Client: The target is the Transposase putative helix-turn-helix domain-containing protein: MLLGFKTELHPNNRQKTLLAKHAGVARHAYNWGLWLTRNILDHNSNNSSGKLKFPTSIDLHKLLVAMVKPNNYWYYEVSKTAPQYALRYLSNAWKRCFSKVSAQPKFKKKR

My starting minibinder is: QRNRERMRDAKRAFTIIIEILKSGPKDAEGFREFPEDSVKGMAKIKKVVADEDDEDARELAALMREAMELLEELQ

Co-folded model of the target and the binder:
């Protein structure tokens, strides 16, 4: 059982910076993944041959490592779970969309 | 062996980029920015690719050139 203590109500500057970096990576990874998946769907709908495989969340992470991290070194300043979770969240949002339970996922705005 | 997996993932990534650039919407937000970012990032590590004369490295370099040409046509 986790004991409850009075916690700091206001994060210090280091905590604020770290939280912002994690949020920025998660948002960027999600928007990149959405850009990629939407463009794959658009490509496939406009082409009767040469269709691209729709990526799994594992595929998305492999592609992120190849396409995104080489020019975005700030990804290495946070836990790798931040982009992984964002991509899994996106994949689940697409699954709900394909099952007609939810609308297409939308880009996340900078807050 | 691990380099071969990373090279395969990079080739897949740029193949997808090329197909998207050939057929994708021209006015979509982020349409050019993400592929441009990928080309810039891979160019930073391209020194290894340019010095190695294996087939995978040559193929990746060719895919990157094609992506750059398509991006220039969109400007």
């Amino acid at each position: 059982m986790l004991l409850g203590f009075k916690t700091e109500l206001h994060p210090n500057n280091r905590q604020k910076t770290l939280l912002a970096k994690h949020a920025g990576v998660a948002r960027h990874a999600y928007n990149w993944g959405l850009w990629l998946t939407r463009n794959i769907l658009d490509h496939n709908s406009n082409n009767s041959s040469g269709k691209l495989k729709f990526p799994t969340s594992i595929d998305l992470h492999k592609l992120l490592v190849a396409m995104v991290k080489p020019n975005n070194y700030w990804y290495y300043e946070v836990s790798k779970t931040a982009p992984q979770y964002a991509l899994r969240y996106l994949s689940n949002a697409w699954k709900r969309c394909f099952s007609k339970v939810s609308a297409q996922p939308k880009f996340k705005k900078k807050r | 062996q691990r380099n071969r997996e990373r090279m395969r993932d990079a080739k897949r990534a740029f193949t997808i980029i090329i197909e998207i650039l050939k057929s994708g919407p021209k006015d979509a937000e982020g349409f050019r920015e993400f592929p441009e970012d990928s080309v810039k990032g891979m160019a930073k590590i391209k020194k290894v690719v340019a010095d190695e004369d294996d087939e995978d490295a040559r193929e990746l370099a060719a895919l990157m050139r094609e992506a750059m040409e398509l991006l220039e046509e969109l400007q």

Consultant: All structures and binding changes here are computed predictions, and none is confirmed by measurement.

Client: Does I16M/I17M/P25L compromise binding relative to the starting design?

Consultant: Yes, severely, according to the prediction. In the binder's first helix, Ile16 rests against the target's Ile40, Leu52 and Leu63, and Ile17 against its Met67, while the loop residue Pro25 only grazes the target. The mutant has no reliable bound structure. Flexible methionines may fit less snugly than branched isoleucines, but the mutations can't be judged separately.

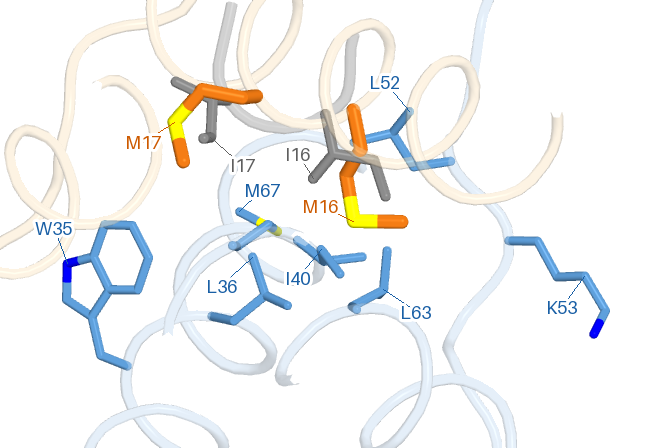
I16M and I17M near the target's Ile40, Leu52, Leu63 and Met67, with old side chains gray, new ones orange and target residues blue. Each close-up shows one of several predicted models, with close polar atoms joined by dashes; the discussion ignores those that don't recur across predictions.

Client: Is binding gained or reduced with A13V/P25A/D37Q?

Consultant: Sharply reduced, in the model. The binder's Ala13 lies against the target's Met67, and Asp37, in the second helix, hydrogen-bonds to the target's Asn71 and Asn72. Extra bulk at either spot could disturb the fit, though no trustworthy complex emerges to show it.

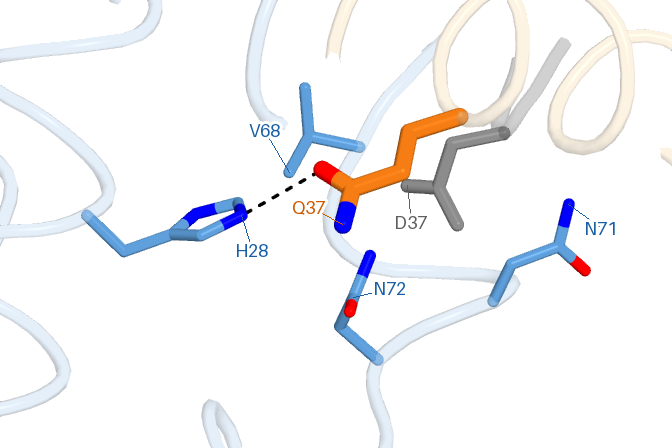
D37Q with the target's Asn71 and Asn72.

Client: I'm thinking about A10P/E29D/D37N for the binder. Worth it?

Consultant: Probably not; binding is predicted to fall steeply, with no convincing placement on the target. The binder's Ala10 has no steady contact, and Glu29, in a loop, just brushes the target's Trp35. Proline lacks the backbone hydrogen a helix needs, so I suspect damage to the first helix.

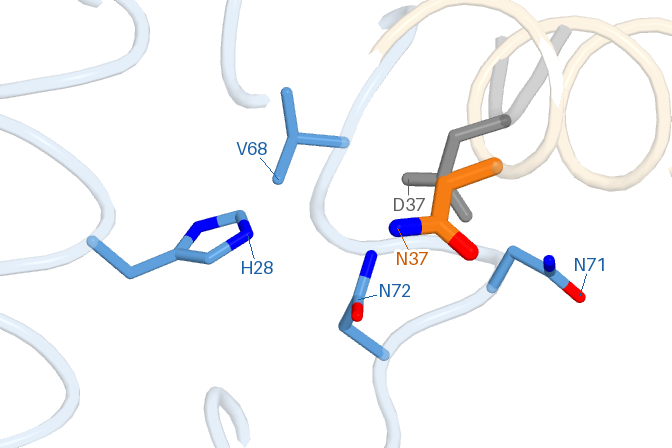
D37N with the target's His28, Asn71 and Asn72.

Client: Does A10G/G30P/S38E reduce the binder's affinity?

Consultant: Yes, predicted affinity drops greatly, and the binding mode becomes uncertain. The binder's Ser38 sits against the target's Met67, a greasy neighbor for a charged glutamate. Glycine could also loosen the first helix, and proline could strain the loop.

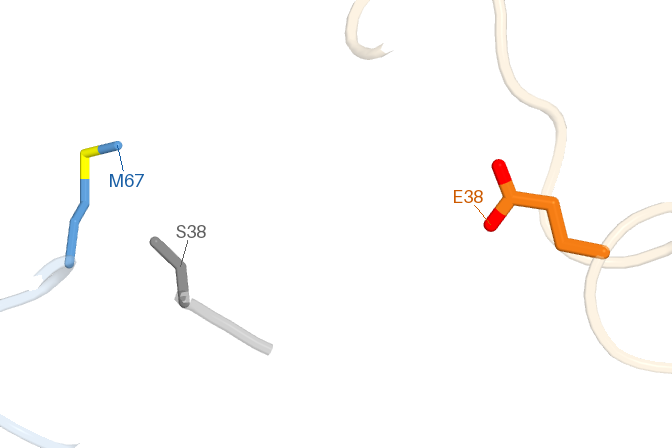
S38E, overlaid on the earlier design's pose, beside the target's Met67.

Client: Does binding survive A13I intact?

Consultant: No, it is predicted to weaken drastically, leaving no dependable pose. This mutation stands alone, so it tells us more. The binder's Ala13 apparently meets the target's Met67 too closely to admit a branched side chain, which might also account for the candidate containing A13V.

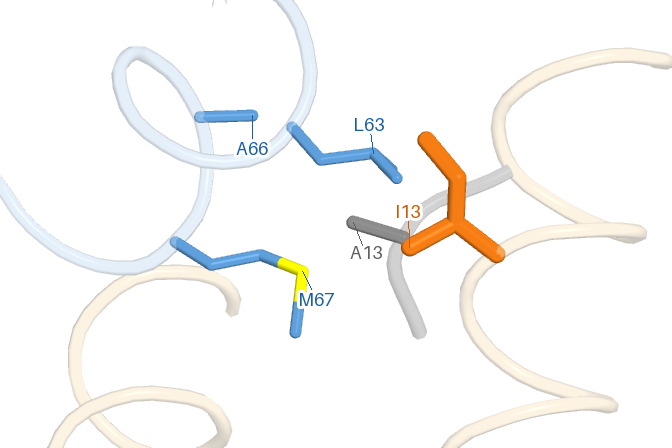
A13I among the target's Leu63, Ala66 and Met67.

Client: Does D9N/A13G/F34Y compromise binding?

Consultant: No, it about matches the baseline in the prediction, so we keep the starting design. The binder's Asn9 and Gly13 make lighter contact than their predecessors with the target's Lys62 and Met67, respectively. Tyr34 keeps phenylalanine's packing against the target's Trp32 and Trp35 and adds a hydrogen bond to its Asn31, while the binder's Asp37 loses its hydrogen bonds. Gains and losses may cancel.

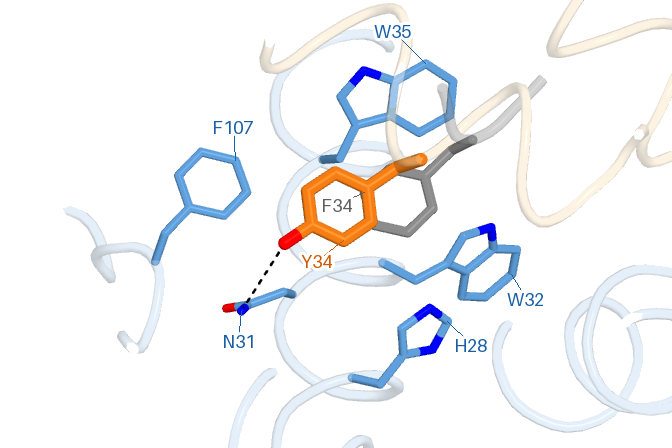
F34Y with the target's Asn31, Trp32, Trp35 and Phe107.

Client: Is binding gained or reduced with A10L?

Consultant: Gained, by the prediction, so this becomes the baseline. The binder's Leu10 just reaches the target's Ala66, where alanine made no steady contact. Elsewhere, the binder's Met42 settles against Ala66 and Lys26 against the target's Asp42, though Ile17 leaves the target's Met67. Leucine's own contact is so light that the benefit may come from reseating the binder.

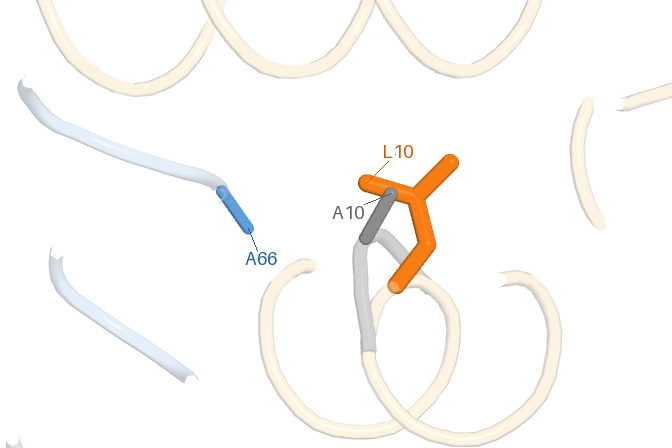
A10L beside the target's Ala66.

Client: Would S38T be worth it?

Consultant: Probably not; binding is predicted to fall. Threonine rests on the target's Met67 as serine does, but the binder's Met42 comes off the target's Ala66. The added methyl may nudge the second helix out of place.

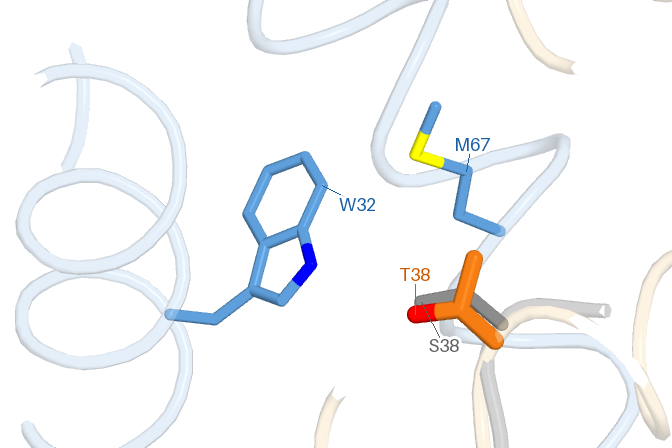
S38T with the target's Trp32 and Met67.

Client: Does R12Q/A13L/F34I reduce affinity?

Consultant: Yes, a large decrease is predicted, with no credible docked arrangement. The binder gives up Arg12's salt bridge to the target's Asp59, enlarges the closely packed Ala13, and removes the Phe34 ring from the target's Trp32 and Trp35. Any of these could be costly.

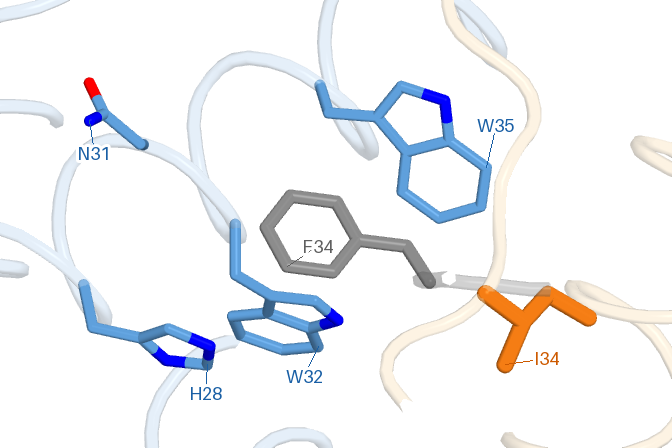
F34I, overlaid on the earlier design's pose, near the target's His28, Asn31, Trp32 and Trp35.

Client: Does binding survive D37N by itself?

Consultant: Yes, it is expected to stay about the same, and the baseline stands. The binder's Asp37 hydrogen-bonds to the target's Asn71 and Asn72, whereas asparagine only skims Asn71 and Met67. Those bonds seem dispensable, perhaps because water can replace them. That points to A10P or E29D as the problem in the earlier combination.

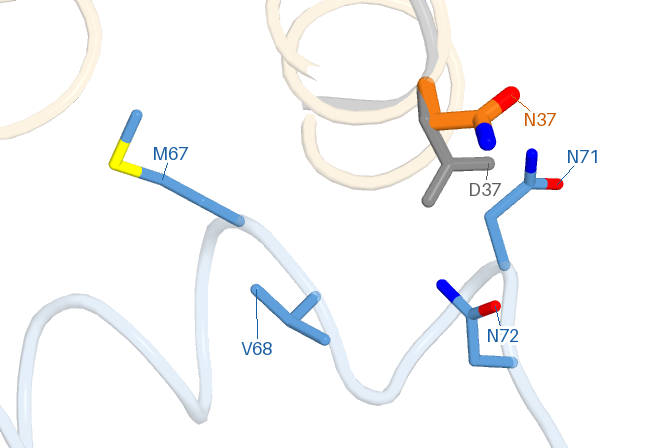
D37N with the target's Met67, Asn71 and Asn72.

Client: Does K40N compromise binding?

Consultant: No, it matches the baseline's predicted binding, and we don't adopt it. Lysine and asparagine at this second-helix position both merely brush the target's Asn71, so little seems to be at stake.

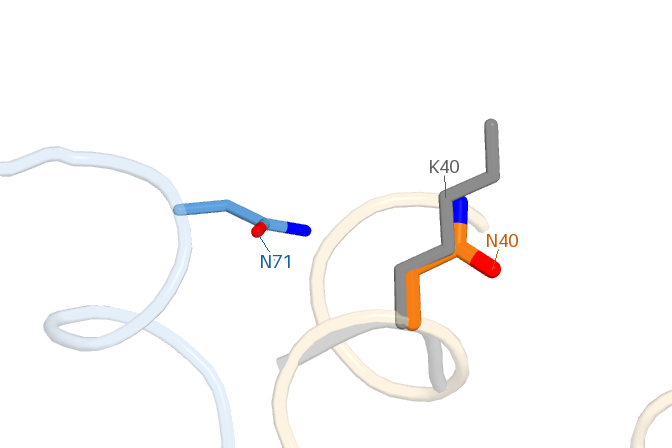
K40N beside the target's Asn71.

Client: Is binding gained or reduced with D27L?

Consultant: Reduced, the model says. The binder's loop residue Asp27 forms a salt bridge with the target's Arg38 and lies against its Phe107. Leucine moves to the target's Trp35, and the binder's Met42 loses its hold on the target's Ala66. The new hydrophobic contact apparently can't repay those losses.

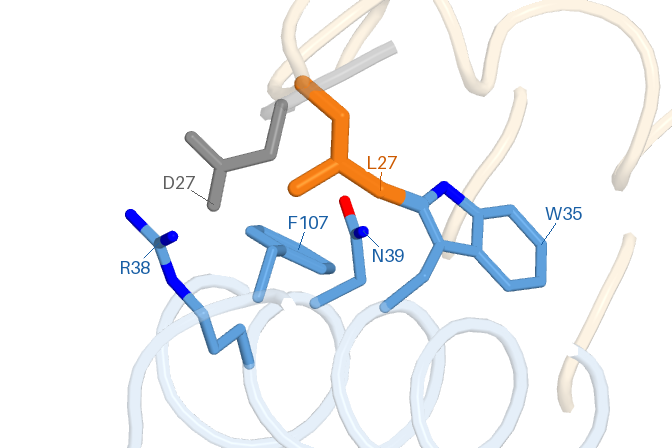
D27L with the target's Trp35, Arg38 and Phe107.

Client: I'm considering S23T/P35A/I45T. Worth it?

Consultant: Probably, yes. A gain in binding is predicted, and all three join A10L in the baseline. The binder's Thr23 preserves serine's hydrogen bond to the target's His43. Ala35 lies on the target's Trp35 as proline did, and may suit the helix better. Thr45 gives up isoleucine's contact with the target's Pro70, but stays against its Ala66 and hydrogen-bonds to that residue's backbone. The binder's Ile17 also regains the target's Met67. The new hydrogen bond is an appealing explanation, but no single mutation can take the credit.

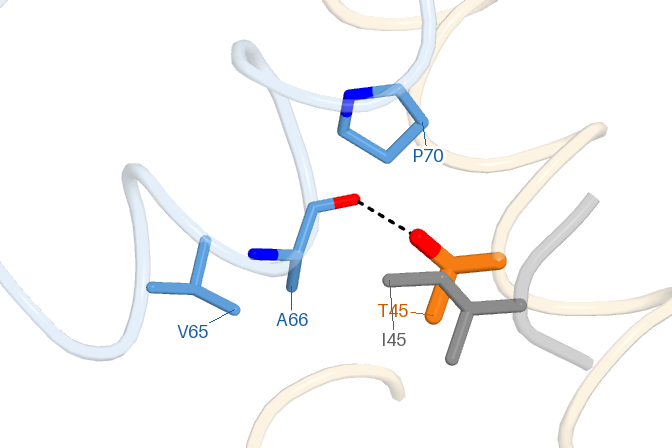
I45T with the target's Val65, Ala66 and Pro70.

Client: Does M42G reduce affinity?

Consultant: Yes, computed affinity decreases. The binder's Met42 now leans on the target's Met67, which glycine hardly reaches, and the binder's Glu5 loses its salt bridge to the target's Lys62. Removing the side chain probably leaves hydrophobic surface uncovered and makes the second helix floppier.

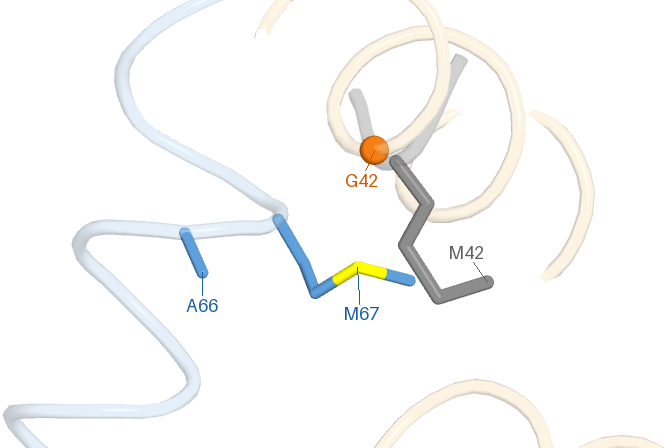
M42G with the target's Ala66 and Met67.

Client: Does binding survive I17V intact?

Consultant: Yes, essentially intact in the prediction, so Ile17 stays. Valine keeps the contact with the target's Met67 but no longer reaches its Trp35, and the binder's Ser38 loses a hydrogen bond to the target's Trp32. A shorter branched side chain appears sufficient here.

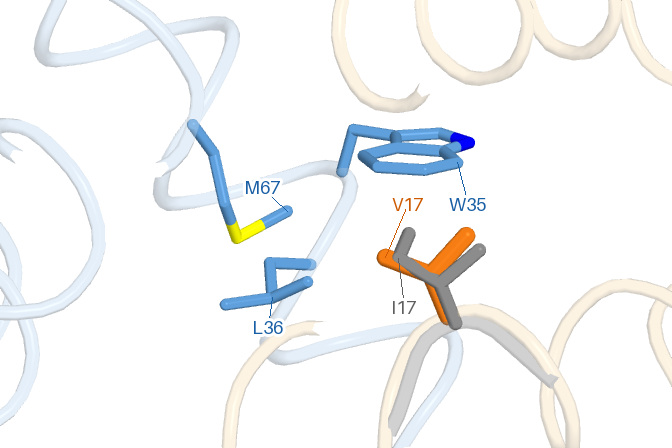
I17V with the target's Trp35, Leu36 and Met67.

Client: Does F34N/S38T/K47E compromise binding?

Consultant: Yes, it is predicted to. The binder's Phe34 spans the target's Asn31, Trp32 and Trp35, while asparagine retains only Trp35. Thr38 lacks serine's hydrogen bond to the target's Trp32, and position 47 has no steady contact either way. S38T was unfavorable alone, so we can't tell how much the missing ring costs.

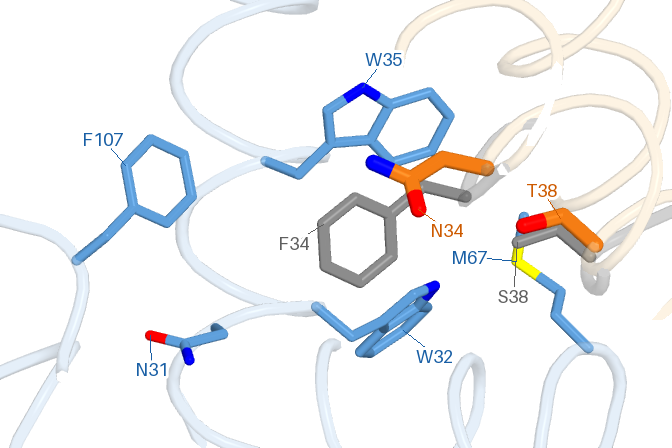
F34N and S38T with the target's Asn31, Trp32, Trp35 and Met67.

Client: Is binding gained or reduced with R12V/T23H/F31D?

Consultant: Greatly reduced, as modelled. The binder's Val12 touches the target's Ile40 and Leu52, but arginine's salt bridge to its Asp59 is gone. His23 loses threonine's hydrogen bond to the target's His43. Asp31 makes a backbone hydrogen bond with the target's Trp35, yet puts a charge where phenylalanine covered that residue and Asn39. Each could contribute.

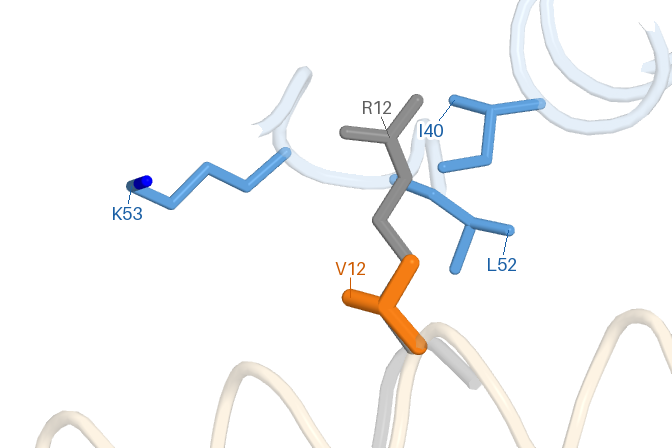
R12V, with the old binder overlaid on the new pose, near the target's Ile40, Leu52 and Lys53.

Client: What about L10G/E19K/F34W? Worth it?

Consultant: Probably not; a large fall in binding is predicted. The binder's Gly10 loses leucine's touch on the target's Ala66. Lys19 stays against the target's His43 and Leu52 and hydrogen-bonds to its Gly50 backbone. Trp34 shifts from the target's Asn31 toward Leu36 and hydrogen-bonds to its Trp32 backbone. Despite those new bonds, the first helix loses contacts through Glu5, Ile16 and Ile17, suggesting that it sits less well.

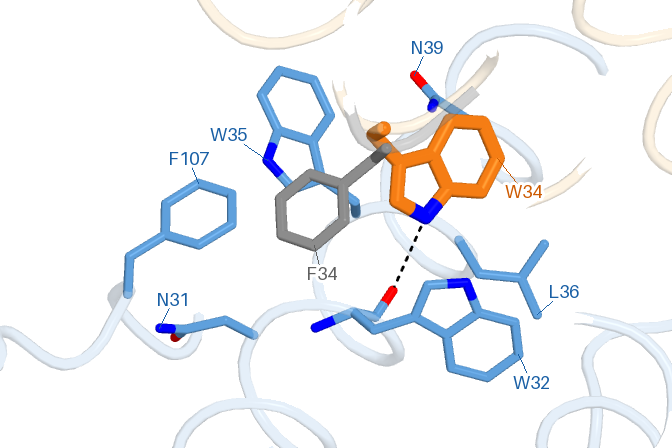
F34W with the target's Asn31, Trp32, Trp35 and Leu36.

Client: Does L10W reduce affinity?

Consultant: Yes, predicted affinity drops steeply. Tryptophan presses more fully on the target's Ala66, and some second-helix contacts appear. However, the binder's Glu5, Ile16 and Phe31 disengage from the target's Lys62, Leu36 and Trp35, respectively. The large ring may lever the binder out of position, though the contacts don't fully explain so big a drop.

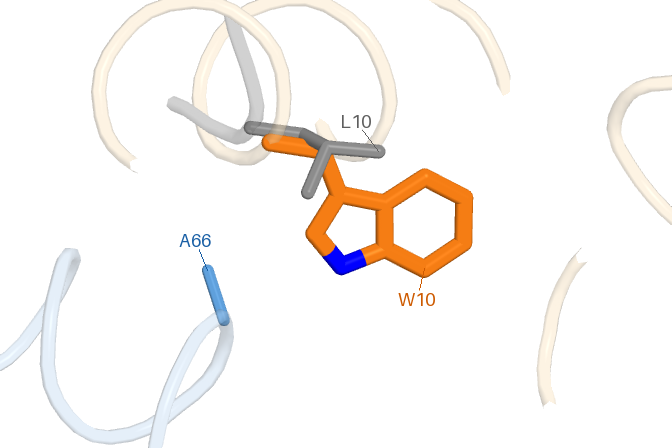
L10W beside the target's Ala66.

Client: Which design comes out best overall?

Consultant: The one carrying A10L/S23T/P35A/I45T, which has a confidently modelled interface and is predicted to bind far better than the start: QRNRERMRDLKRAFTIIIEILKTGPKDAEGFREFAEDSVKGMAKTKKVVADEDDEDARELAALMREAMELLEELQ

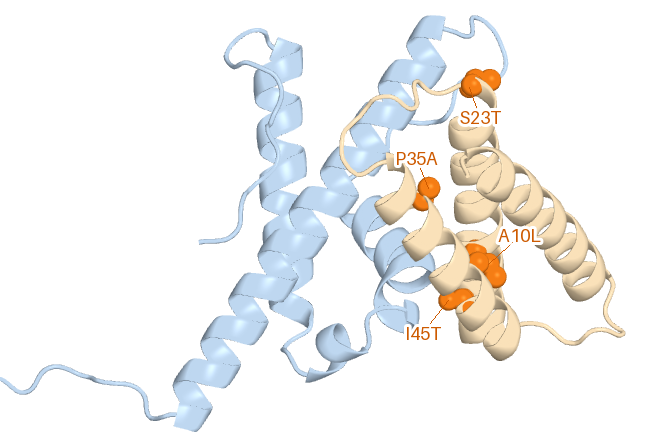
The final complex, with the target pale blue, the binder pale orange and the side chains that differ from the start as orange spheres.

Client: So what does this target want from a binder?

Consultant: The predictions favor close hydrophobic packing by both helices. The binder's Ile16 covers the target's Leu36, Ile40 and Leu63, while Ala13, Ile17, Ser38 and Met42 gather around its Met67. Positions 13 and 38 do best small, 17 accepts isoleucine or valine, and 42 benefits from methionine's reach. At 10, leucine beats both alanine and tryptophan. The binder's Phe31 and Phe34 cover the target's tryptophan patch, and tyrosine seems tolerable at 34, though these positions change only in combinations.

Around that core, the predictions favor keeping the binder's Asp27 for the target's Arg38. The best model also pairs Arg12 with the target's Asp59, Glu5 with its Lys62, Thr23 with its His43 and Thr45 with its Ala66 backbone, although none of these is tested alone. The binder's positions 37 and 40 accept asparagine with little predicted change.

They argue against added bulk at 13 or 38, a large ring at 10, glycine at 42 and, less certainly, proline within the first helix or trading a salt bridge for a hydrophobic contact.